User: How can a nanobody grip a site where oily side chains lie among charged groups and loop backbone, covering the former while satisfying the latter? The target is a surface-adhesin E family protein from Spirabiliibacterium.

Target sequence: MKKWIIFCLGMCSLSTWANQWHYIADTLTGDKIYINLQRSRVLTDRVWVKVNFKKPRNDLGEQKGITHLMMEYQYSCDDWTIANRQTLIYGKHNKKIGQETNKKPQAQPMPDTAKDGILKTICRK

Starting nanobody: QVQLVESGGGPVEAGGSLRLSCAASGRTSSIYAMAWFRQAPGKEREFLSVLRLSDGSTSIADSVKGRFTMSRDPAKITVYLQMNGLKPEDTAVYYCAAALSALFPTGRDSLFYDDWGQGTQVTVSS

Backbone model:
Amino acid sequence: MKKWIIFCLGMCSLSTWANQWHYIADTLTGDKIYINLQRSRVLTDRVWVKVNFKKPRNDLGEQKGITHLMMEYQYSCDDWTIANRQTLIYGKHNKKIGQETNKKPQAQPMPDTAKDGILKTICRK
Amino acid sequence: QVQLVESGGGPVEAGGSLRLSCAASGRTSSIYAMAWFRQAPGKEREFLSVLRLSDGSTSIADSVKGRFTMSRDPAKITVYLQMNGLKPEDTAVYYCAAALSALFPTGRDSLFYDDWGQGTQVTVSS
Repeated sequence: MKKWIIFCLGMCSLSTWANQWHYIADTLTGDKIYINLQRSRVLTDRVWVKVNFKKPRNDLGEQKGITHLMMEYQYSCDDWTIANRQTLIYGKHNKKIGQETNKKPQAQPMPDTAKDGILKTICRK
Repeated sequence: QVQLVESGGGPVEAGGSLRLSCAASGRTSSIYAMAWFRQAPGKEREFLSVLRLSDGSTSIADSVKGRFTMSRDPAKITVYLQMNGLKPEDTAVYYCAAALSALFPTGRDSLFYDDWGQGTQVTVSS
């Protein structure tokens, strides 16, 4: 999806993230996954992924009205490993309503899951 | 890292029952939920059931409600899937998965599960 060029004329104040989000897949429930192609120059083994839900979600846990997630992954193409490091939780009007961080070890993802798809995209396989 | 090992699969006649087990080891204190999925040949992975470890509450997919029941061992991080009234369309590899995020302990998509077992085959003959 390459429609980001037009956005700067009317949308520059709204987004530091929007012009870098590229659609890559649907989740098993049909929500949309985007990858941010801009990578940290300090942490070159990190990538951000956005999950946009078709409808606001009230059924994932205690947080209600979740419209999208931004998830940071640490990865290795050489080892084919990945781990979530941060998850930012958003509600309506792009309001941040929650966050989690974690330090779990990187692991090879189960084939044909969302994490395997993220690696295939990042590592160009 | 959490390791998950499924057991209890195998051949069974239609109408029969099986009880699957999934034992967790490793850093099990970080597990917030455990779930069962299945995948038949040529089909997408299907969510079946999730159990939240904090209170033992469960949720079951409509497609198997009334036939499958999820439970846990109160002494261990082990969960079970009791499958009754099995049909040939229940033939699949059954996977156990663990969620290590406190935010999404009832999520039904594979995105929300961090660790997976290797699977156990269930084959239902007519």

Model: It has to match shape and polarity together, since burying a polar group without a partner is costly. All structures and binding changes here come from computational prediction, with nothing measured at the bench. Numbering runs sequentially along each chain rather than following an antibody scheme.

User: What does D109I do in the binder's CDR3 loop?

Model: It is predicted to impair binding severely. Asp109 rests against target Thr27 and Leu28 and hydrogen-bonds to the backbone of Leu28 and Thr29. With isoleucine, the binder cannot be placed reliably, plausibly because a hydrocarbon side chain cannot accept those bonds. The starting design remains the baseline.

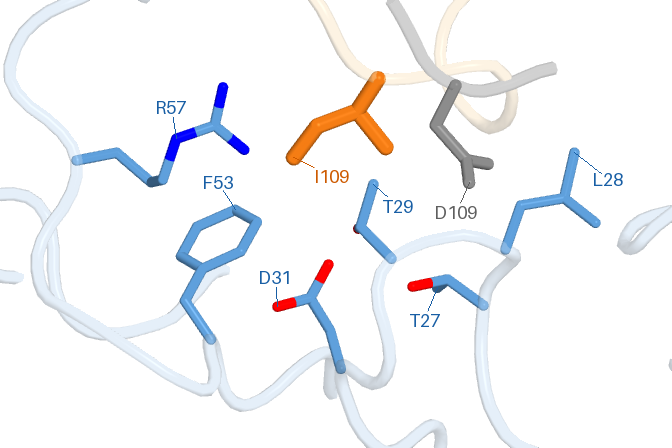
D109I near target Thr27, Leu28 and Thr29, with the old side chain gray, the new one orange and target residues blue. Each close-up shows one of several predicted models, with close polar atoms joined by dashes; the text goes by what most predictions agree on, which may be fewer bonds.

User: What about A102K, also in CDR3?

Model: A large improvement in binding is predicted. Ala102 only grazes target Glu100, whereas Lys102 hydrogen-bonds to it through its own backbone. A positive charge near that glutamate may help, but no salt bridge appears, so the side chain's role is uncertain. This candidate becomes the baseline.

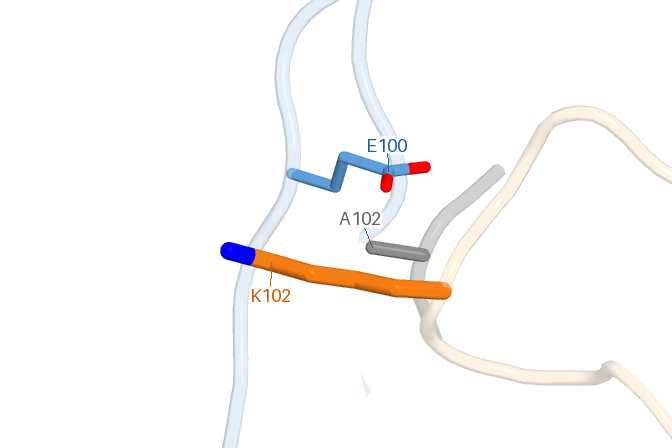
A102K beside target Glu100.

User: How does S110D fare, further along the loop?

Model: It is predicted to improve binding and is carried forward. Like serine, Asp110 touches target Thr113 and hydrogen-bonds to the backbone of Ala114, but it also reaches Leu28. Binder Asp109 gains hydrogen bonds to target Leu28 and Thr29 relative to the baseline, while framework Gln39 and Arg45 lose contacts with target Asp112 and Thr113, respectively. Better seating of CDR3 may outweigh those losses.

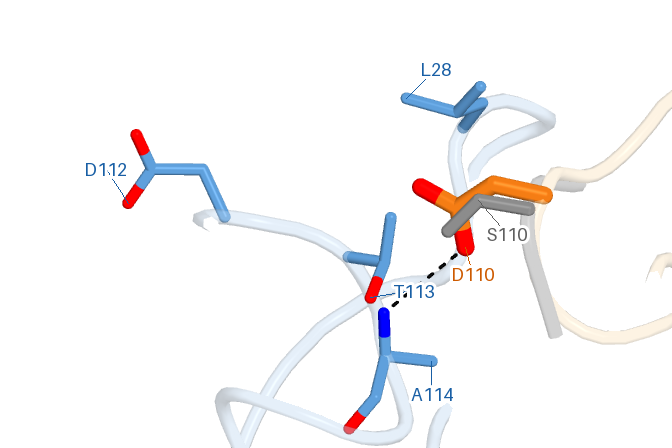
S110D among target Leu28, Asp112, Thr113 and Ala114.

User: And P105V, in the middle of CDR3?

Model: Predicted binding is essentially unchanged. Pro105 lies against target Gly61, while valine instead makes a main-chain hydrogen bond with the backbone of target Leu60. Replacing proline frees an amide and relaxes a constraint on the loop, and the exchange seems about even. The baseline keeps proline.

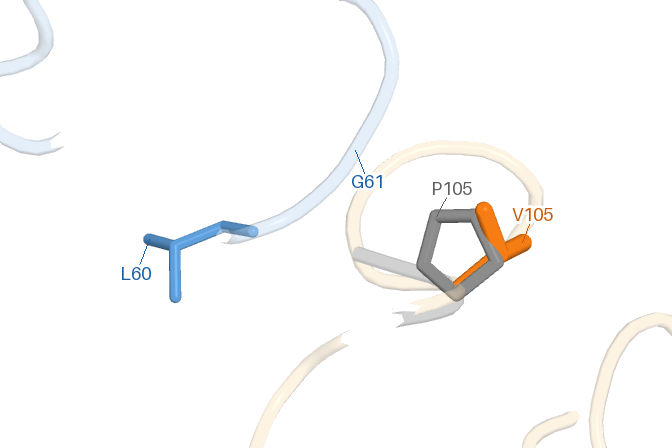
P105V next to target Leu60 and Gly61.

User: What happens next door with F104Y?

Model: This mutation is predicted to impair binding sharply and is dropped. Phe104 nestles among target Leu60, Leu69, Thr87 and Ile89. Tyrosine leaves that group for target Gly61, touching it and forming a backbone hydrogen bond, while binder Thr106 loses its main-chain bond to target Leu60. The largely nonpolar patch probably accommodates the added hydroxyl poorly.

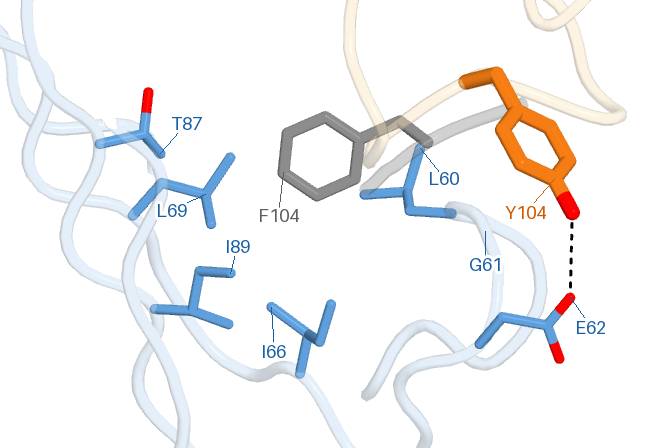
F104Y with target Leu60, Gly61, Leu69, Thr87 and Ile89.

User: Back at binder position 110, what does D110H do?

Model: Histidine is predicted to impair binding, so aspartate stays. His110 preserves the contacts with target Leu28 and Thr113 and the bond to Ala114, and new contacts form elsewhere, including a salt bridge from binder Asp115 to target Lys104. However, binder Asp109 loses its hydrogen bonds to target Thr29, and binder Tyr113 its bond to target Lys115. Aspartate may support these neighbors better than histidine does.

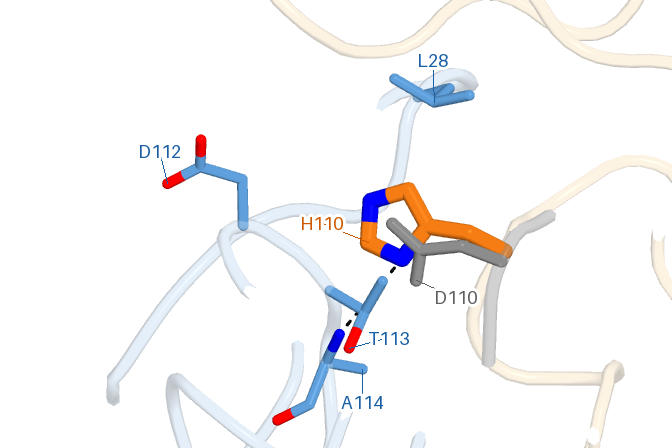
D110H among target Leu28, Asp112, Thr113 and Ala114.

User: How about a larger ring in CDR3, with F112W?

Model: The prediction is impaired binding, and phenylalanine is retained. Phe112 touches target Leu60 and Leu69. Tryptophan keeps Leu69 and reaches Val51, Phe53 and Met71, but gives up Leu60, and binder Leu111 loses its own contact with Met71. The bulkier ring may be taking space from a useful neighbor.

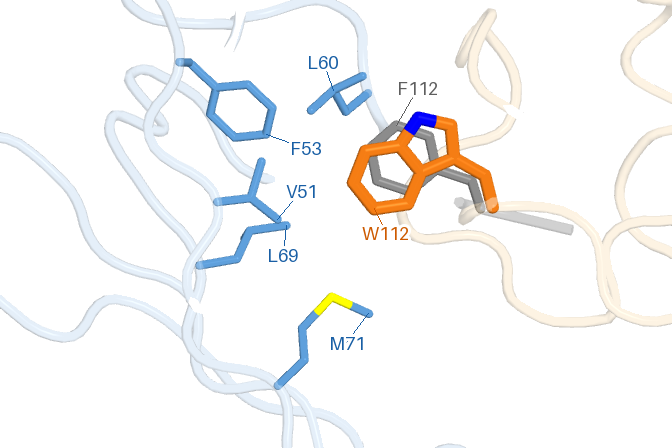
F112W with target Val51, Phe53, Leu60, Leu69 and Met71.

User: What comes of Y113D, one residue along?

Model: It is predicted to impair binding greatly and is discarded. Tyr113 hydrogen-bonds to target Lys115 through its backbone, and the aspartate candidate yields no dependable arrangement of the complex. Aspartate has the same backbone, so that contact alone does not explain the result.

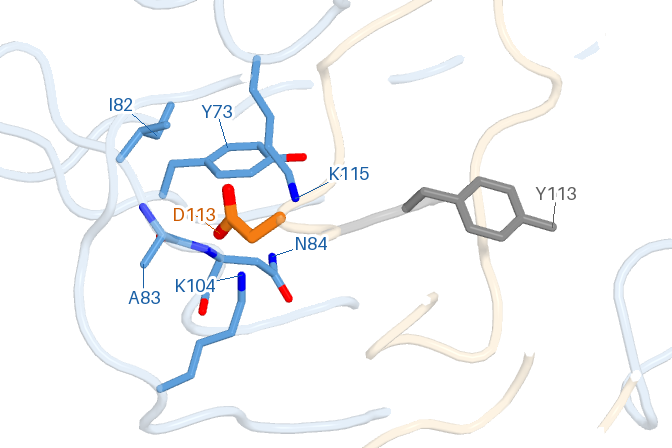
Y113D laid onto the earlier design's pose, near target Tyr73, Asn84, Lys104 and Lys115.

User: And the opposite charge, Y113R?

Model: Here too, predicted binding is heavily impaired. The binder shifts, Arg113 merely brushes target Glu100, and hydrogen bonds from binder Arg45 and Ser101 to target Pro111 and Glu100, respectively, disappear. Since both charges fare poorly, the aromatic ring may help hold CDR3 in shape. Tyr113 stays.

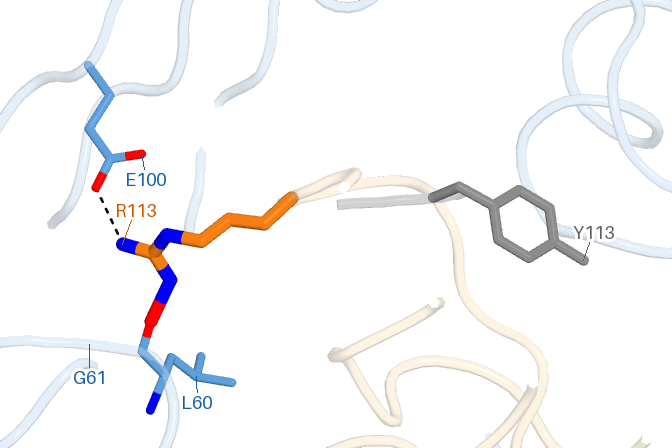
Y113R with the old binder laid onto the new pose, showing target Leu60, Gly61 and Glu100.

User: What does F104V give?

Model: Valine is predicted to impair binding and is not adopted. It makes no consistent target contact, whereas phenylalanine spans target Leu60, Leu69, Thr87 and Ile89. Binder Thr106 also loses its bonds to target Leu60, though it gains one to Asp59. Valine is hydrophobic but apparently too short to cover this patch.

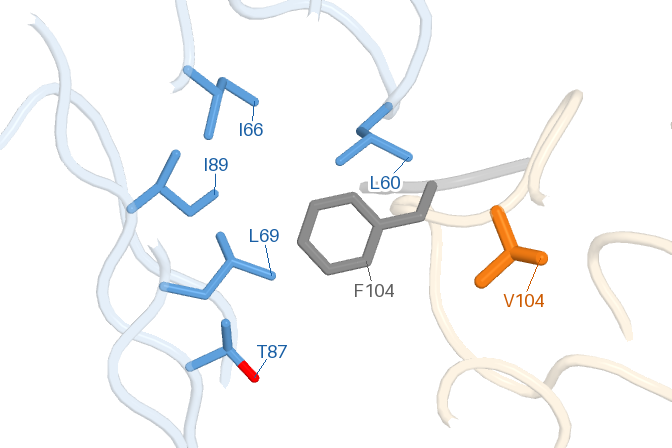
F104V with target Leu60, Ile66, Leu69, Thr87 and Ile89.

User: Over in CDR2, what is the effect of R52F?

Model: Binding is expected to be strongly impaired, leaving the baseline as it is. Arg52 forms a salt bridge with target Glu62, while the uncharged phenylalanine finds no lasting partner. Despite some new contacts elsewhere, binder Phe104 comes away from target Leu60, Leu69 and Thr87. This suggests that the charge pair helps position CDR3 as well.

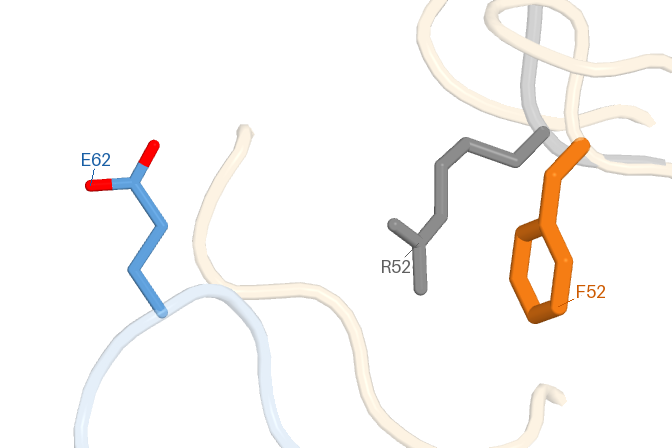
R52F beside target Glu62.

User: How does the F104T candidate compare?

Model: It is predicted to impair binding substantially, so Phe104 remains. Threonine only skims target Asp59 and Leu60 in place of the ring's broad contact, and binder Pro105 and Thr106 lose contacts with the target loop from Asp59 to Gly61. Threonine is about the size of valine, so its greater penalty may reflect polarity added to short reach.

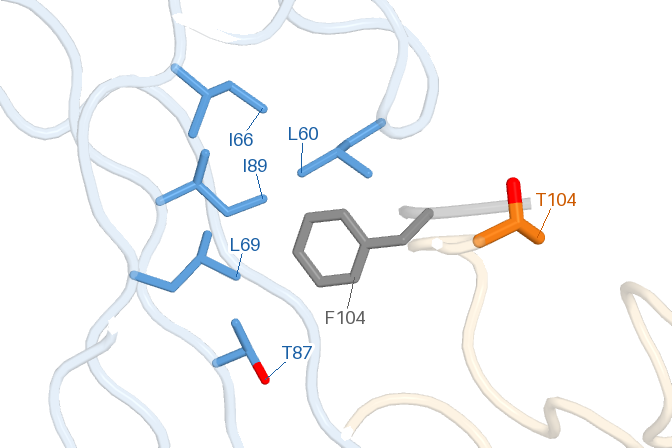
F104T with target Leu60, Ile66, Leu69, Thr87 and Ile89.

User: What about adding a methyl group in CDR3, with G107A?

Model: That makes little difference to predicted binding. Glycine and alanine both sit at the fringe of target Leu60, although binder Phe112 loses its contact with that leucine. The methyl seems tolerated without adding anything useful, and the baseline keeps glycine.

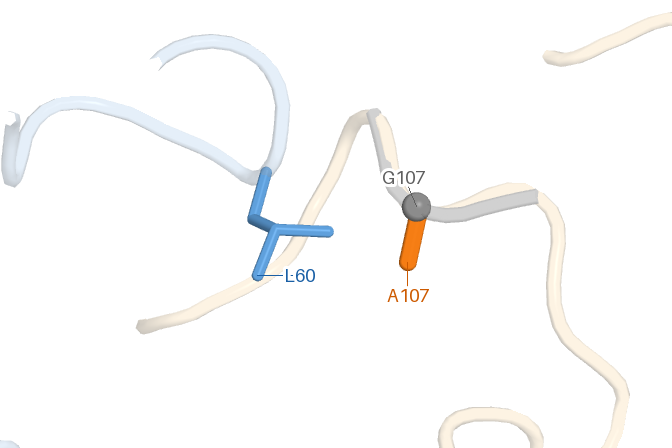
G107A beside target Leu60.

User: And T106D, just before it?

Model: A major impairment of binding is predicted. Thr106 hydrogen-bonds to the backbone of target Asp59, Leu60 and Gly61. Aspartate has only glancing contact with target Thr29 and Arg57 as the binder shifts and its Phe104 loses most of its partners. A hydroxyl can both donate and accept hydrogen bonds, whereas a carboxylate only accepts, which may explain the mismatch. Threonine is kept.

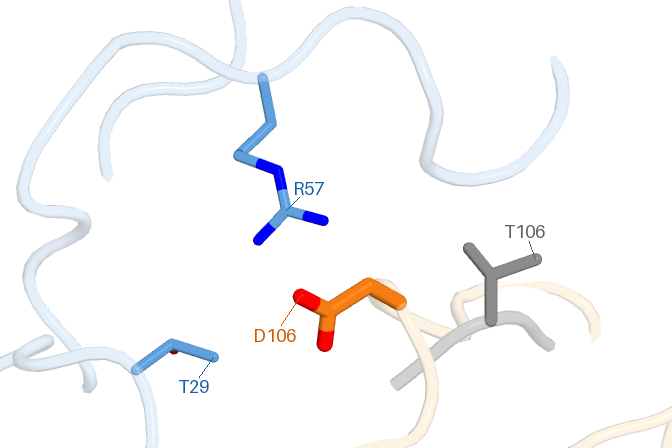
T106D with the old binder laid onto the new pose, showing target Thr29 and Arg57.

User: What does L111I do in CDR3?

Model: It is predicted to improve binding and joins the baseline. Both leucine and isoleucine lean on target Met71 and Ala114, so the contacts do not account for the gain. Isoleucine branches closer to the backbone, which might refine the fit or steady the loop.

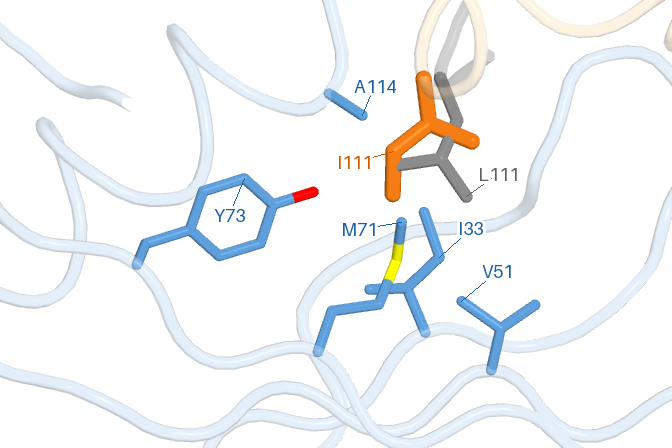
L111I among target Ile33, Val51, Met71, Tyr73 and Ala114.

User: And I111G at that same position?

Model: Glycine is predicted to impair binding drastically, so isoleucine stays. The side chain that meets target Met71 and Ala114 is gone, and no trustworthy binding geometry emerges. Lost hydrophobic contact and a floppier loop could both contribute.

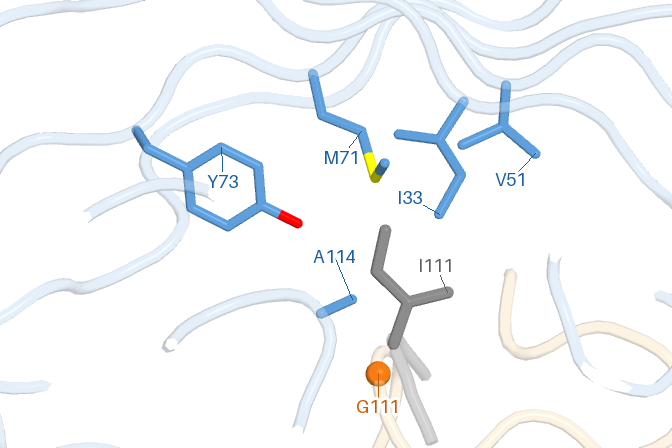
I111G among target Ile33, Val51, Met71, Tyr73 and Ala114.

User: Which design comes out best overall?

Model: The one carrying A102K+S110D+L111I, which is predicted to bind far better than the start and has a confidently modelled interface.

Final sequence: QVQLVESGGGPVEAGGSLRLSCAASGRTSSIYAMAWFRQAPGKEREFLSVLRLSDGSTSIADSVKGRFTMSRDPAKITVYLQMNGLKPEDTAVYYCAAALSKLFPTGRDDIFYDDWGQGTQVTVSS

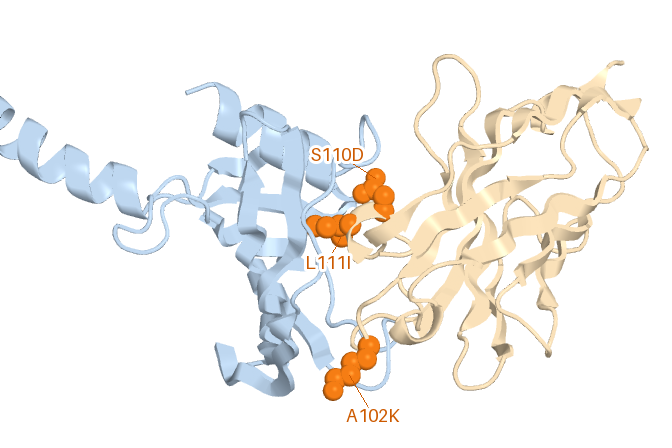
The whole final complex, with the target pale blue, the binder pale orange and the side chains changed by A102K+S110D+L111I as orange spheres.

User: So what does this target want from a binder?

Model: The predictions favor a CDR3 with closely fitted hydrophobic side chains: phenylalanine at 104 for target Leu60, Leu69, Thr87 and Ile89, isoleucine at 111 for Met71 and Ala114, and phenylalanine at 112 for Leu60 and Leu69.

Around these, they favor polar groups that engage the target's backbone, namely binder Thr106, Asp109 and Asp110, along with Lys102 near target Glu100 and tyrosine at binder position 113. Modelled salt bridges join binder Arg52 to target Glu62 in an earlier baseline, and binder Asp114 to target Lys115. Framework Arg45, Tyr95 and Trp116 surround target Met110, although they and Asp114 are untested by mutation.

Binder positions 105 and 107 tolerate the small changes tried. The predictions argue against shrinking Phe104 or giving it a hydroxyl, enlarging Phe112, stripping the side chain from 111, putting histidine at 110, aspartate at 106 or either charge at 113, and trading Arg52 or Asp109 for a hydrophobic residue.